# Mutations in a nanobody directed at a Parcubacteria cytotoxin

The target was a cytotoxin from the Parcubacteria group.

Target sequence: MSLLFTEPFKRDYGELPAKIQQALDKALKLLMSNARHPSLRARKLPGTEIWYARITRDYRFTFQHAGDSVILRRTGTHDILKRERKI

Starting nanobody, numbered sequentially: QLQLVESGGGLVQAGGSMRLSCAASGTSGLPYVGWHRQAPGKQRELVARIVLTDIYYDDSVKGRFTISRDNTKNTVYLQMNSLKVEDTAVYYCAADDRISPSATGNFRYWGQGTQVTVSS

Predicted structure:
Amino acid sequence: MSLLFTEPFKRDYGELPAKIQQALDKALKLLMSNARHPSLRARKLPGTEIWYARITRDYRFTFQHAGDSVILRRTGTHDILKRERKI
Amino acid sequence: QLQLVESGGGLVQAGGSMRLSCAASGTSGLPYVGWHRQAPGKQRELVARIVLTDIYYDDSVKGRFTISRDNTKNTVYLQMNSLKVEDTAVYYCAADDRISPSATGNFRYWGQGTQVTVSS
Repeated sequence: MSLLFTEPFKRDYGELPAKIQQALDKALKLLMSNARHPSLRARKLPGTEIWYARITRDYRFTFQHAGDSVILRRTGTHDILKRERKI
Repeated sequence: QLQLVESGGGLVQAGGSMRLSCAASGTSGLPYVGWHRQAPGKQRELVARIVLTDIYYDDSVKGRFTISRDNTKNTVYLQMNSLKVEDTAVYYCAADDRISPSATGNFRYWGQGTQVTVSS
């Protein structure tokens, strides 16, 4: 599957610590090869079409499916999940 | 819109060094970047690329060329050492904000190219 990097995602990525950037790159390679890889712990946010996955214990990224592509939305600490859940 | 502008090409003696630069505008980052070259009468060929943290080099340049990226300047570099006459080509910067495992070496955005000439 293909990854599409959005401008918000690129900005968030640039703000991550270097060690977390490296871990995220590994997680993205896993996502491209197997979106159901256990280490991703990918889950759908209830009531949305947005998914989140694990980078490390404290860091996540969010994405959505679009045909053969995955659109990368945000990355950062768990706080990004609150922002994705607009009520 | 993403635009790429190469600089740093020119004339250099065999055994010498040269650094190419590629400035990007219209984007917050470059997840997939590379350098290609095209010698007269030859097909354009991949020289080096960065995909996330993975770096690839063509066998003809391994150990002599180094690709790097400065995300704070949105700039990609190609450091070329121990240059040979065979390295003479137009060098193109390329980038994409999409990564596909099946389309390695395909890029949507290209610079205009910069000439590198290596004299013996």

All structures and binding effects are computed estimates awaiting experimental confirmation.

## T27->D and D54->E

In the starting nanobody, the first baseline, T27 in CDR1 hydrogen-bonded to target E7 and K10, and D54 in CDR2 formed a salt bridge with target K29. The mutant was predicted to underperform the baseline by far. E54 kept its bridge and D27 formed one with target R11, but binder S28 lost its backbone hydrogen bond to E7. Repulsion between D27 and nearby E7 may have displaced the loop.

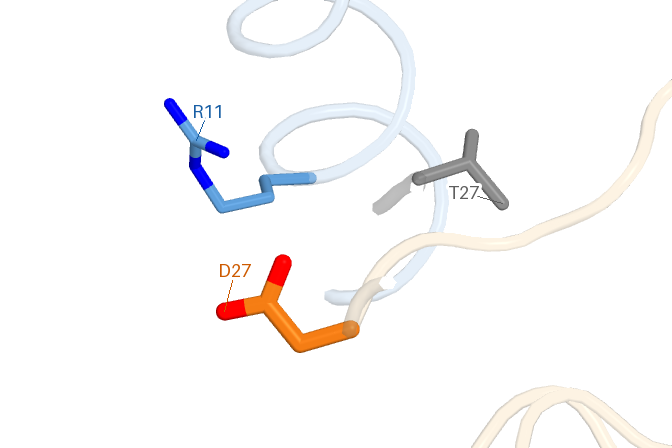
T27->D near target R11, with the old binder overlaid on the new pose (old side chain gray, new orange, target blue). These views use one predicted model apiece and draw its polar contacts as dashes; only those that persist from model to model count as bonds in the text.

## D54->S and D97->I

Binder D54 and D97 (CDR3) paired with target K29 and K10, respectively, and D97 also shared a backbone hydrogen bond with target F5. With both mutations applied, predicted binding was greatly reduced. The mutant could not be placed reliably, perhaps because both lysines had lost their acidic partners.

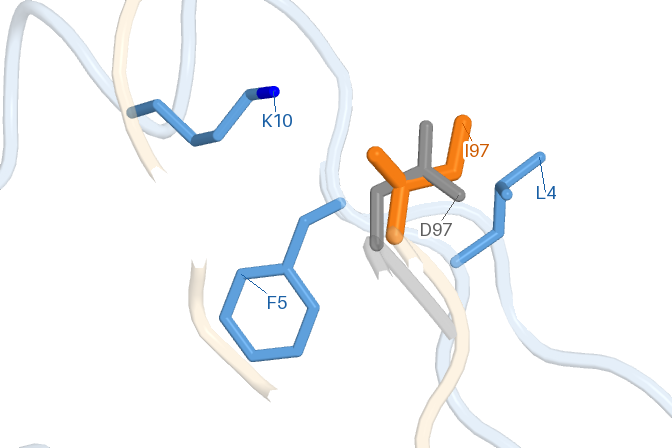
D97->I beside target L4, F5 and K10.

## G29->F and T53->S

Binder G29 in CDR1 only grazed target K10, while T53 in CDR2 rested against target D25. As modeled, the pair enhanced binding, and it entered the baseline. F29 lay against target F5, K10 and Y13, whereas S53 just brushed D25 and K29. Added nonpolar contact was a plausible cause, although neither mutation was tested alone.

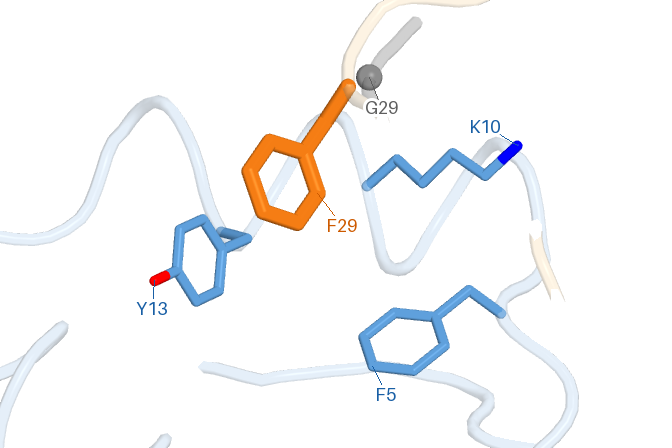
G29->F with target F5, K10 and Y13.

## I99->V and P101->L

In CDR3, I99 bonded backbone to backbone with target L3 and contacted F5 and M32, while P101 touched target M1 and M32. The mutations seemed neutral for predicted binding and were not retained. V99 preserved the isoleucine's contacts and L101 met target M32 and S33, suggesting an even exchange of nonpolar surface.

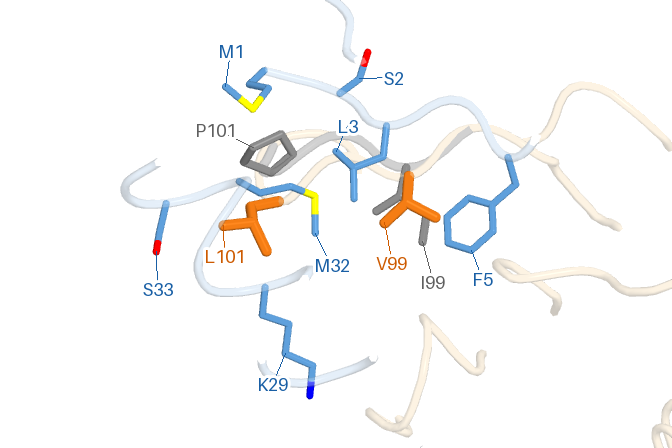
I99->V and P101->L near target M1, L3, F5, M32 and S33.

## S53->I and I99->H

Binder S53 lightly touched target D25 and K29, and I99 engaged target L3, F5 and M32. For computed binding, these mutations were very harmful. I53 contacted target D25, K26 and K29, but H99 touched only L4, and binder T27 and S28 lost hydrogen bonds. The polar imidazole probably suited the hydrophobic patch poorly.

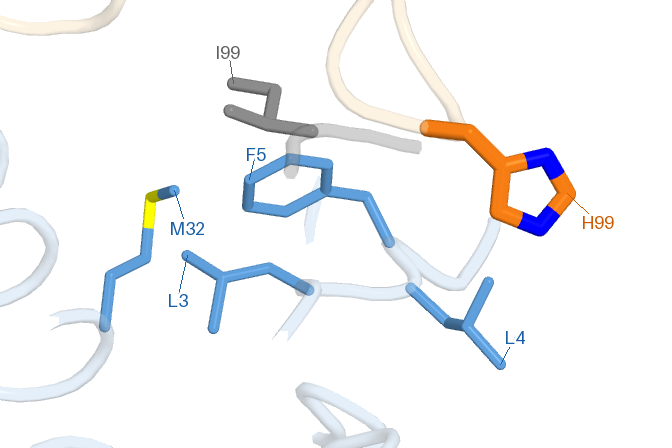
I99->H among target L3, L4, F5 and M32.

## D97->N and P101->L

Binder D97 held target K10 and the F5 backbone, and P101 lay against target M1 and M32. The mutations appeared beneficial to predicted binding, and both joined the baseline. N97 kept the backbone bond and hydrogen-bonded to K10, while L101 contacted M32 and S33. New hydrogen bonds also linked the binder's F29 backbone to K10 and its R98 to target S2. A charge at position 97 thus seemed unnecessary, though the gain could not be assigned to either mutation.

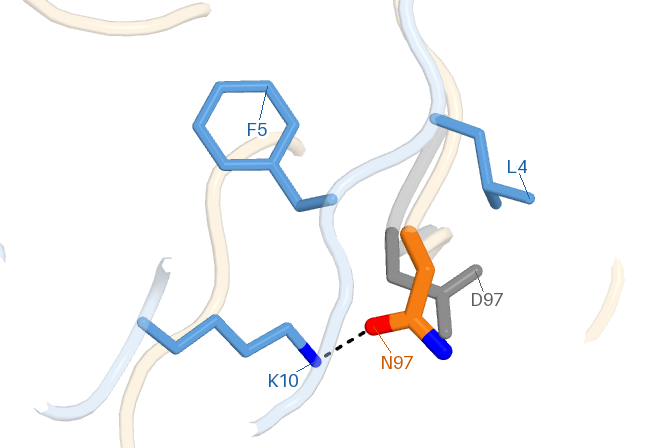
D97->N beside target L4, F5 and K10.

## F29->L and I99->V

Binder F29 contacted target F5, K10 and Y13, and I99 contacted target L3, F5 and M32. The mutant was predicted to perform like the baseline, which was kept. L29 had no persistent contact, V99 retained L3 and M32, and binder R98 released target S2. The contacts did not explain this tolerance, which cautioned against treating the aromatic ring as essential.

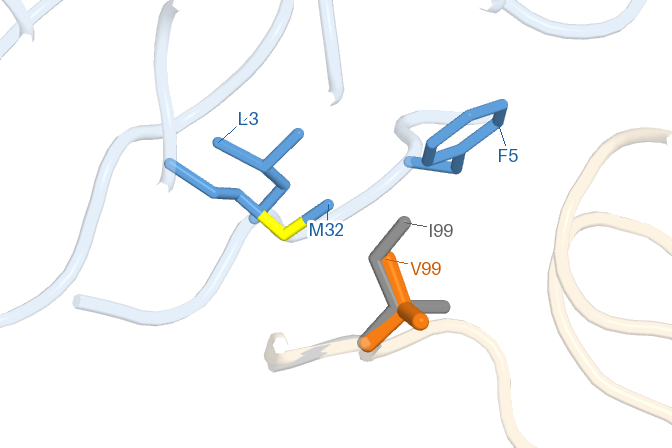
I99->V with target L3, F5 and M32.

## T27->K and S100->Y

Binder T27 hydrogen-bonded to target E7 and K10, while S100 in CDR3 adjoined target S2. With these mutations, expected binding was reduced. Y100 still touched S2, but K27 found no stable partner, and binder F29 lost its backbone bond to K10. Lysine presumably could not reproduce the short-range bonds of threonine.

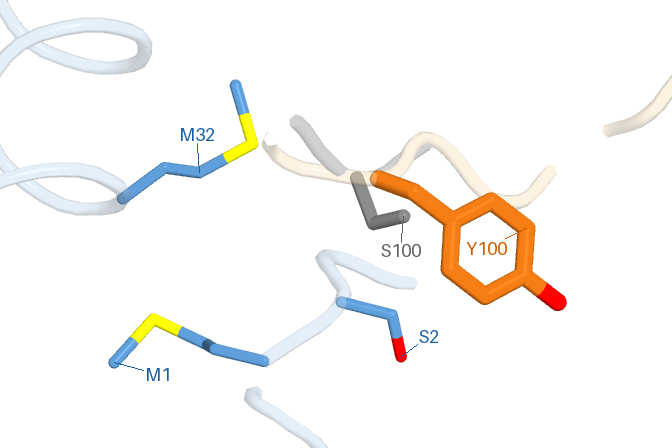
S100->Y near target M1, S2 and M32.

## P31->K and S100->H

Binder P31 in CDR1 sat against target F5, and S100 against target S2. In the model, the pair severely impaired binding. H100 stayed beside S2, and K31 gained a hydrogen bond to target Y13 and a salt bridge to D25. However, binder L52 left F5, and F29 and R98 lost hydrogen bonds. The new polar contacts apparently could not repay the disrupted packing around F5.

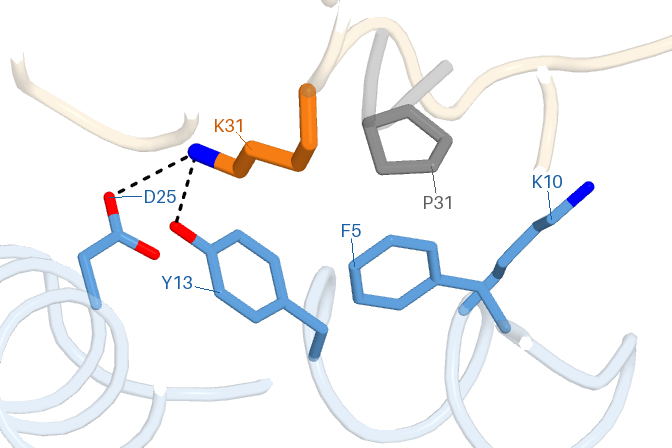
P31->K among target F5, K10, Y13 and D25.

## F29->R and R98->S

Binder F29 lay against target F5, K10 and Y13, while R98 in CDR3 hydrogen-bonded to target S2 and S69 and contacted L4. The mutations seemed to hurt predicted binding badly, and no dependable complex emerged. Placing a positive charge near K10 and shortening residue 98 may both have contributed.

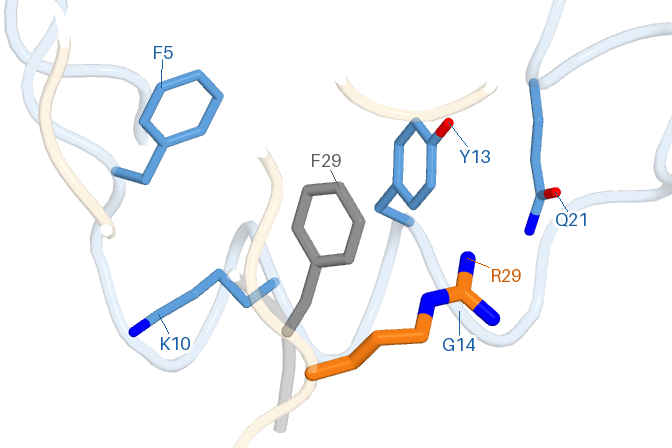
F29->R near target F5, K10 and Y13.

## S53->R and I55->T

In CDR2, S53 now hydrogen-bonded to target K29, whereas I55 had no lasting target contact. For computed binding, the mutations were beneficial, and the mutant became the baseline. R53 formed a salt bridge with target D25, hydrogen-bonded to Q21 and lay against Q22, while T55 remained unengaged. A long cation reaching along this helix was the likelier explanation, although an indirect effect of T55 was not excluded.

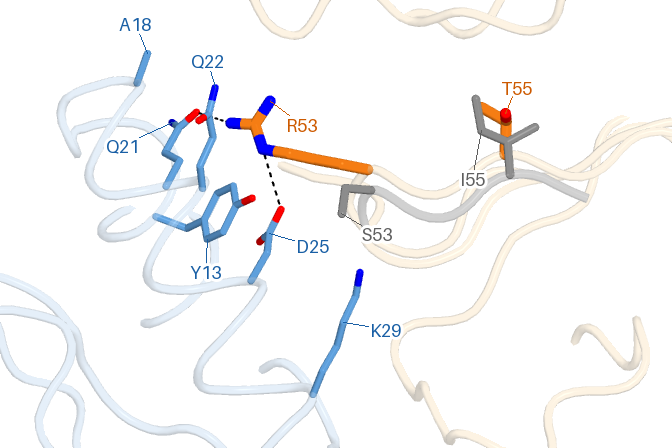
S53->R and I55->T with target Q21, Q22, D25 and K29.

## D54->Y and R98->K

Binder D54 paired with target K29, and R98 engaged target S2, L4 and S69. The mutations appeared highly detrimental to predicted binding. Y54 touched K29 without complementing its charge, and K98 bonded to S69 but lost the S2 hydrogen bond and L4 contact. Either change could have accounted for the decline.

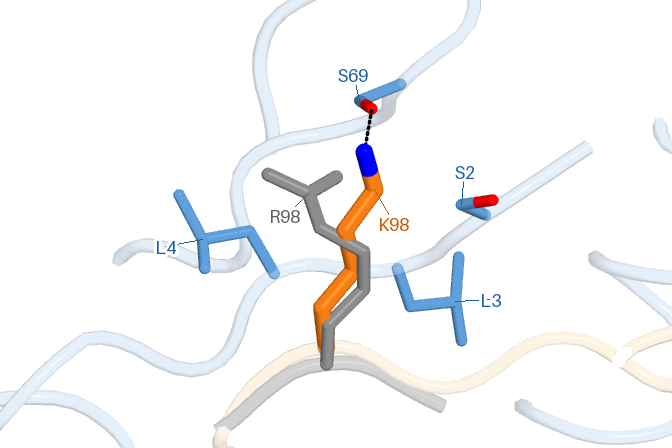
R98->K beside target S2, L3, L4 and S69.

## F29->L and S100->G

Binder F29 met target F5, K10 and Y13, and S100 met target S2. The mutant was predicted to fall far below the baseline, and its placement was uncertain. Because L29 had been tolerated in another combination, suspicion fell on glycine, which may have loosened CDR3.

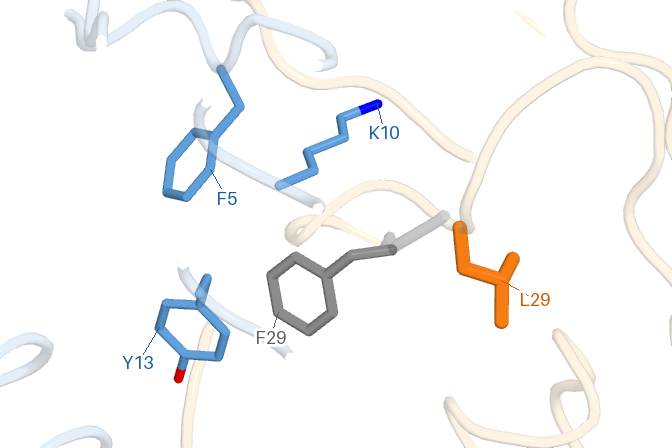
F29->L with target F5, K10 and Y13, the mutant overlaid on the earlier pose.

## D96->S and N106->D

Neither D96 nor N106, both in CDR3, consistently touched the target. With both replaced, predicted binding was roughly maintained, and the baseline stood. The new residues were equally unengaged, which probably explained the result, although binder S28 traded its backbone bond to target E7 for contact with R11.

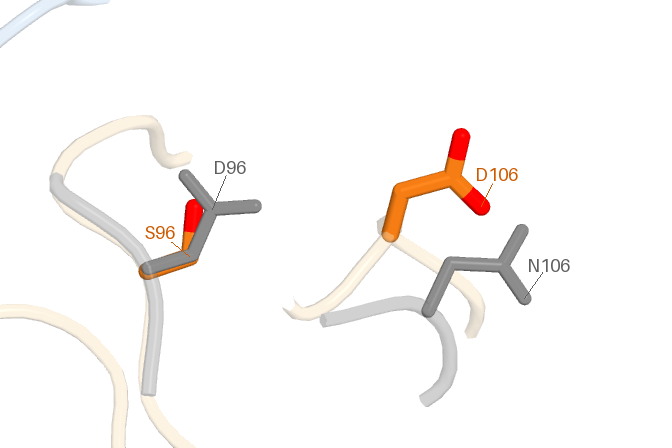
D96->S and N106->D, with no target residue near enough to draw.

## S28->R and I99->H

Binder S28 in CDR1 made a backbone hydrogen bond to target E7, and I99 covered target L3, F5 and M32. Modeling indicated sharply impaired binding and yielded no trustworthy arrangement. Histidine again seemed ill suited to the nonpolar patch, and R28 may have been repelled by target K10 and R11.

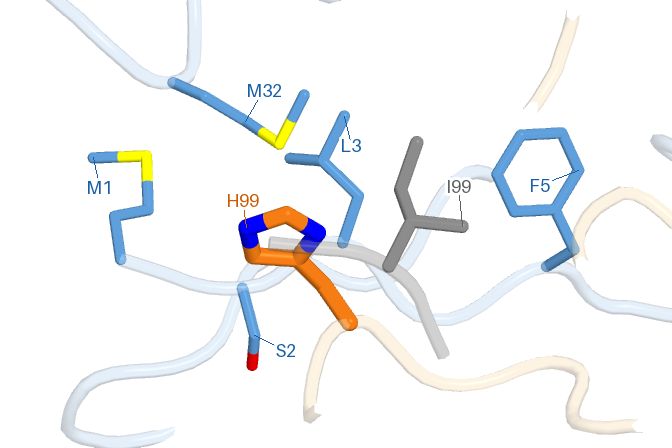
I99->H near target L3, F5 and M32, the mutant overlaid on the earlier pose.

## R98->F and S100->D

Binder R98 hydrogen-bonded to target S2 and S69, and S100 also touched S2. The pair seemed to hurt computed binding substantially. F98 still contacted target S2 and L4, and D100 remained beside S2, but the arginine's hydrogen bonds disappeared, as did those from binder S28 to target E7 and binder R53 to target Q21. Packing alone was probably insufficient at position 98.

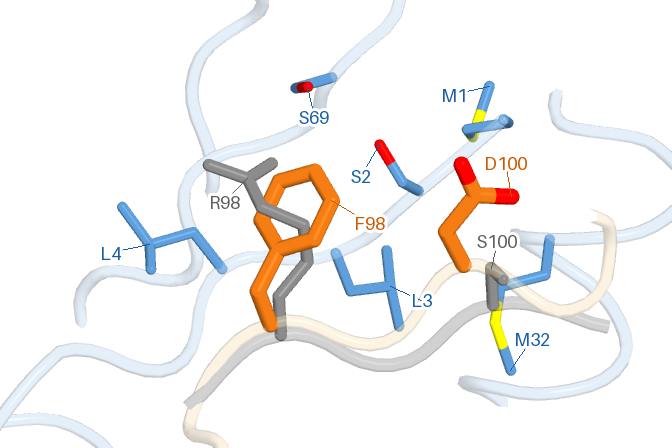
R98->F and S100->D near target S2, L4 and S69.

## R98->Q and I99->L

Binder R98 reached target S2, L4 and S69, while I99 lay against target L3, F5 and M32. For predicted binding, the mutations were strongly harmful. Q98 kept only S2, L99 retained its backbone bond but no longer packed against L3, and binder F29 lost contact with F5. Shorter reach and altered branching may have worsened the fit.

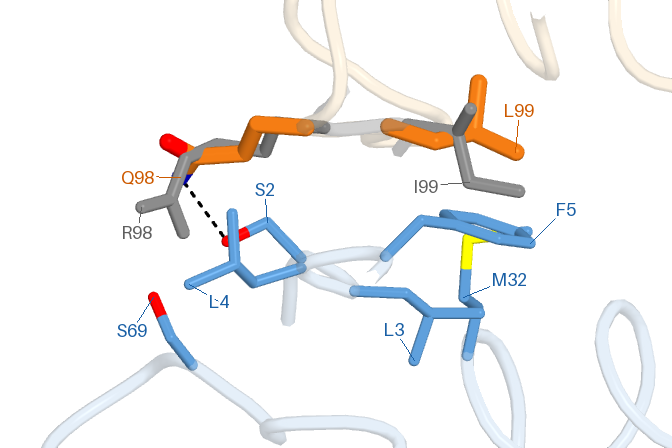
R98->Q and I99->L with target S2, L3, L4, F5, M32 and S69.

## S28->K and D54->E

Binder S28 bonded to target E7, and D54 to target K29. These mutations appeared very detrimental to modeled binding, leaving the binding mode unresolved. K28 may have met repulsion from target K10 and R11, but E54 had also featured in an earlier large decline, so the cause remained ambiguous.

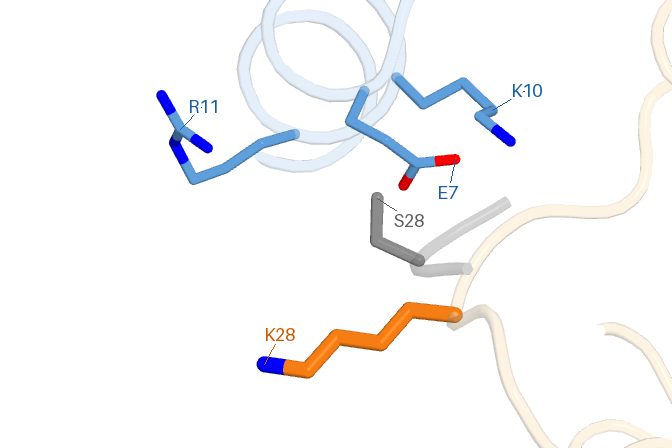
S28->K beside target E7, K10 and R11.

## The combination of G29->F, T53->R, I55->T, D97->N and P101->L

The best design carried these mutations and was predicted to bind far better than the starting nanobody, with a confidently modeled interface.

Final sequence: QLQLVESGGGLVQAGGSMRLSCAASGTSFLPYVGWHRQAPGKQRELVARIVLRDTYYDDSVKGRFTISRDNTKNTVYLQMNSLKVEDTAVYYCAADNRISLSATGNFRYWGQGTQVTVSS

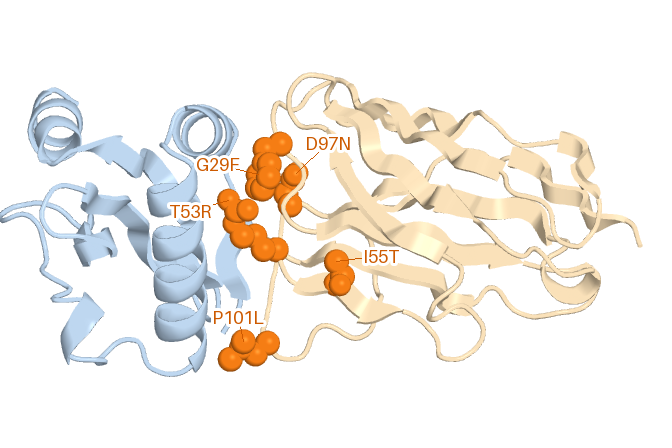
The final complex, with the target pale blue, the binder pale orange and the mutated side chains as orange spheres.

The predictions favored a CDR3 whose backbone at positions 97 and 99 paired with the target strand at F5 and L3. Its preferred side chains were a hydrogen-bonding N97 facing target K10, R98 reaching target S2 and S69, and a nonpolar, beta-branched isoleucine or valine at 99, with L101 against target M32. In CDR1, they favored small polar T27 and S28 near target E7, a hydrophobic residue at 29, and P31 against target F5. In CDR2, L52 covered target F5 and L28, while R53 and D54 complemented the charges of target D25 and K29.

The predictions disfavored charged residues at binder positions 27, 28, 29 and 31, histidine at 99, and the tested replacements of D54, R98 and S100. Because mutations always came in pairs, these preferences remained inferences.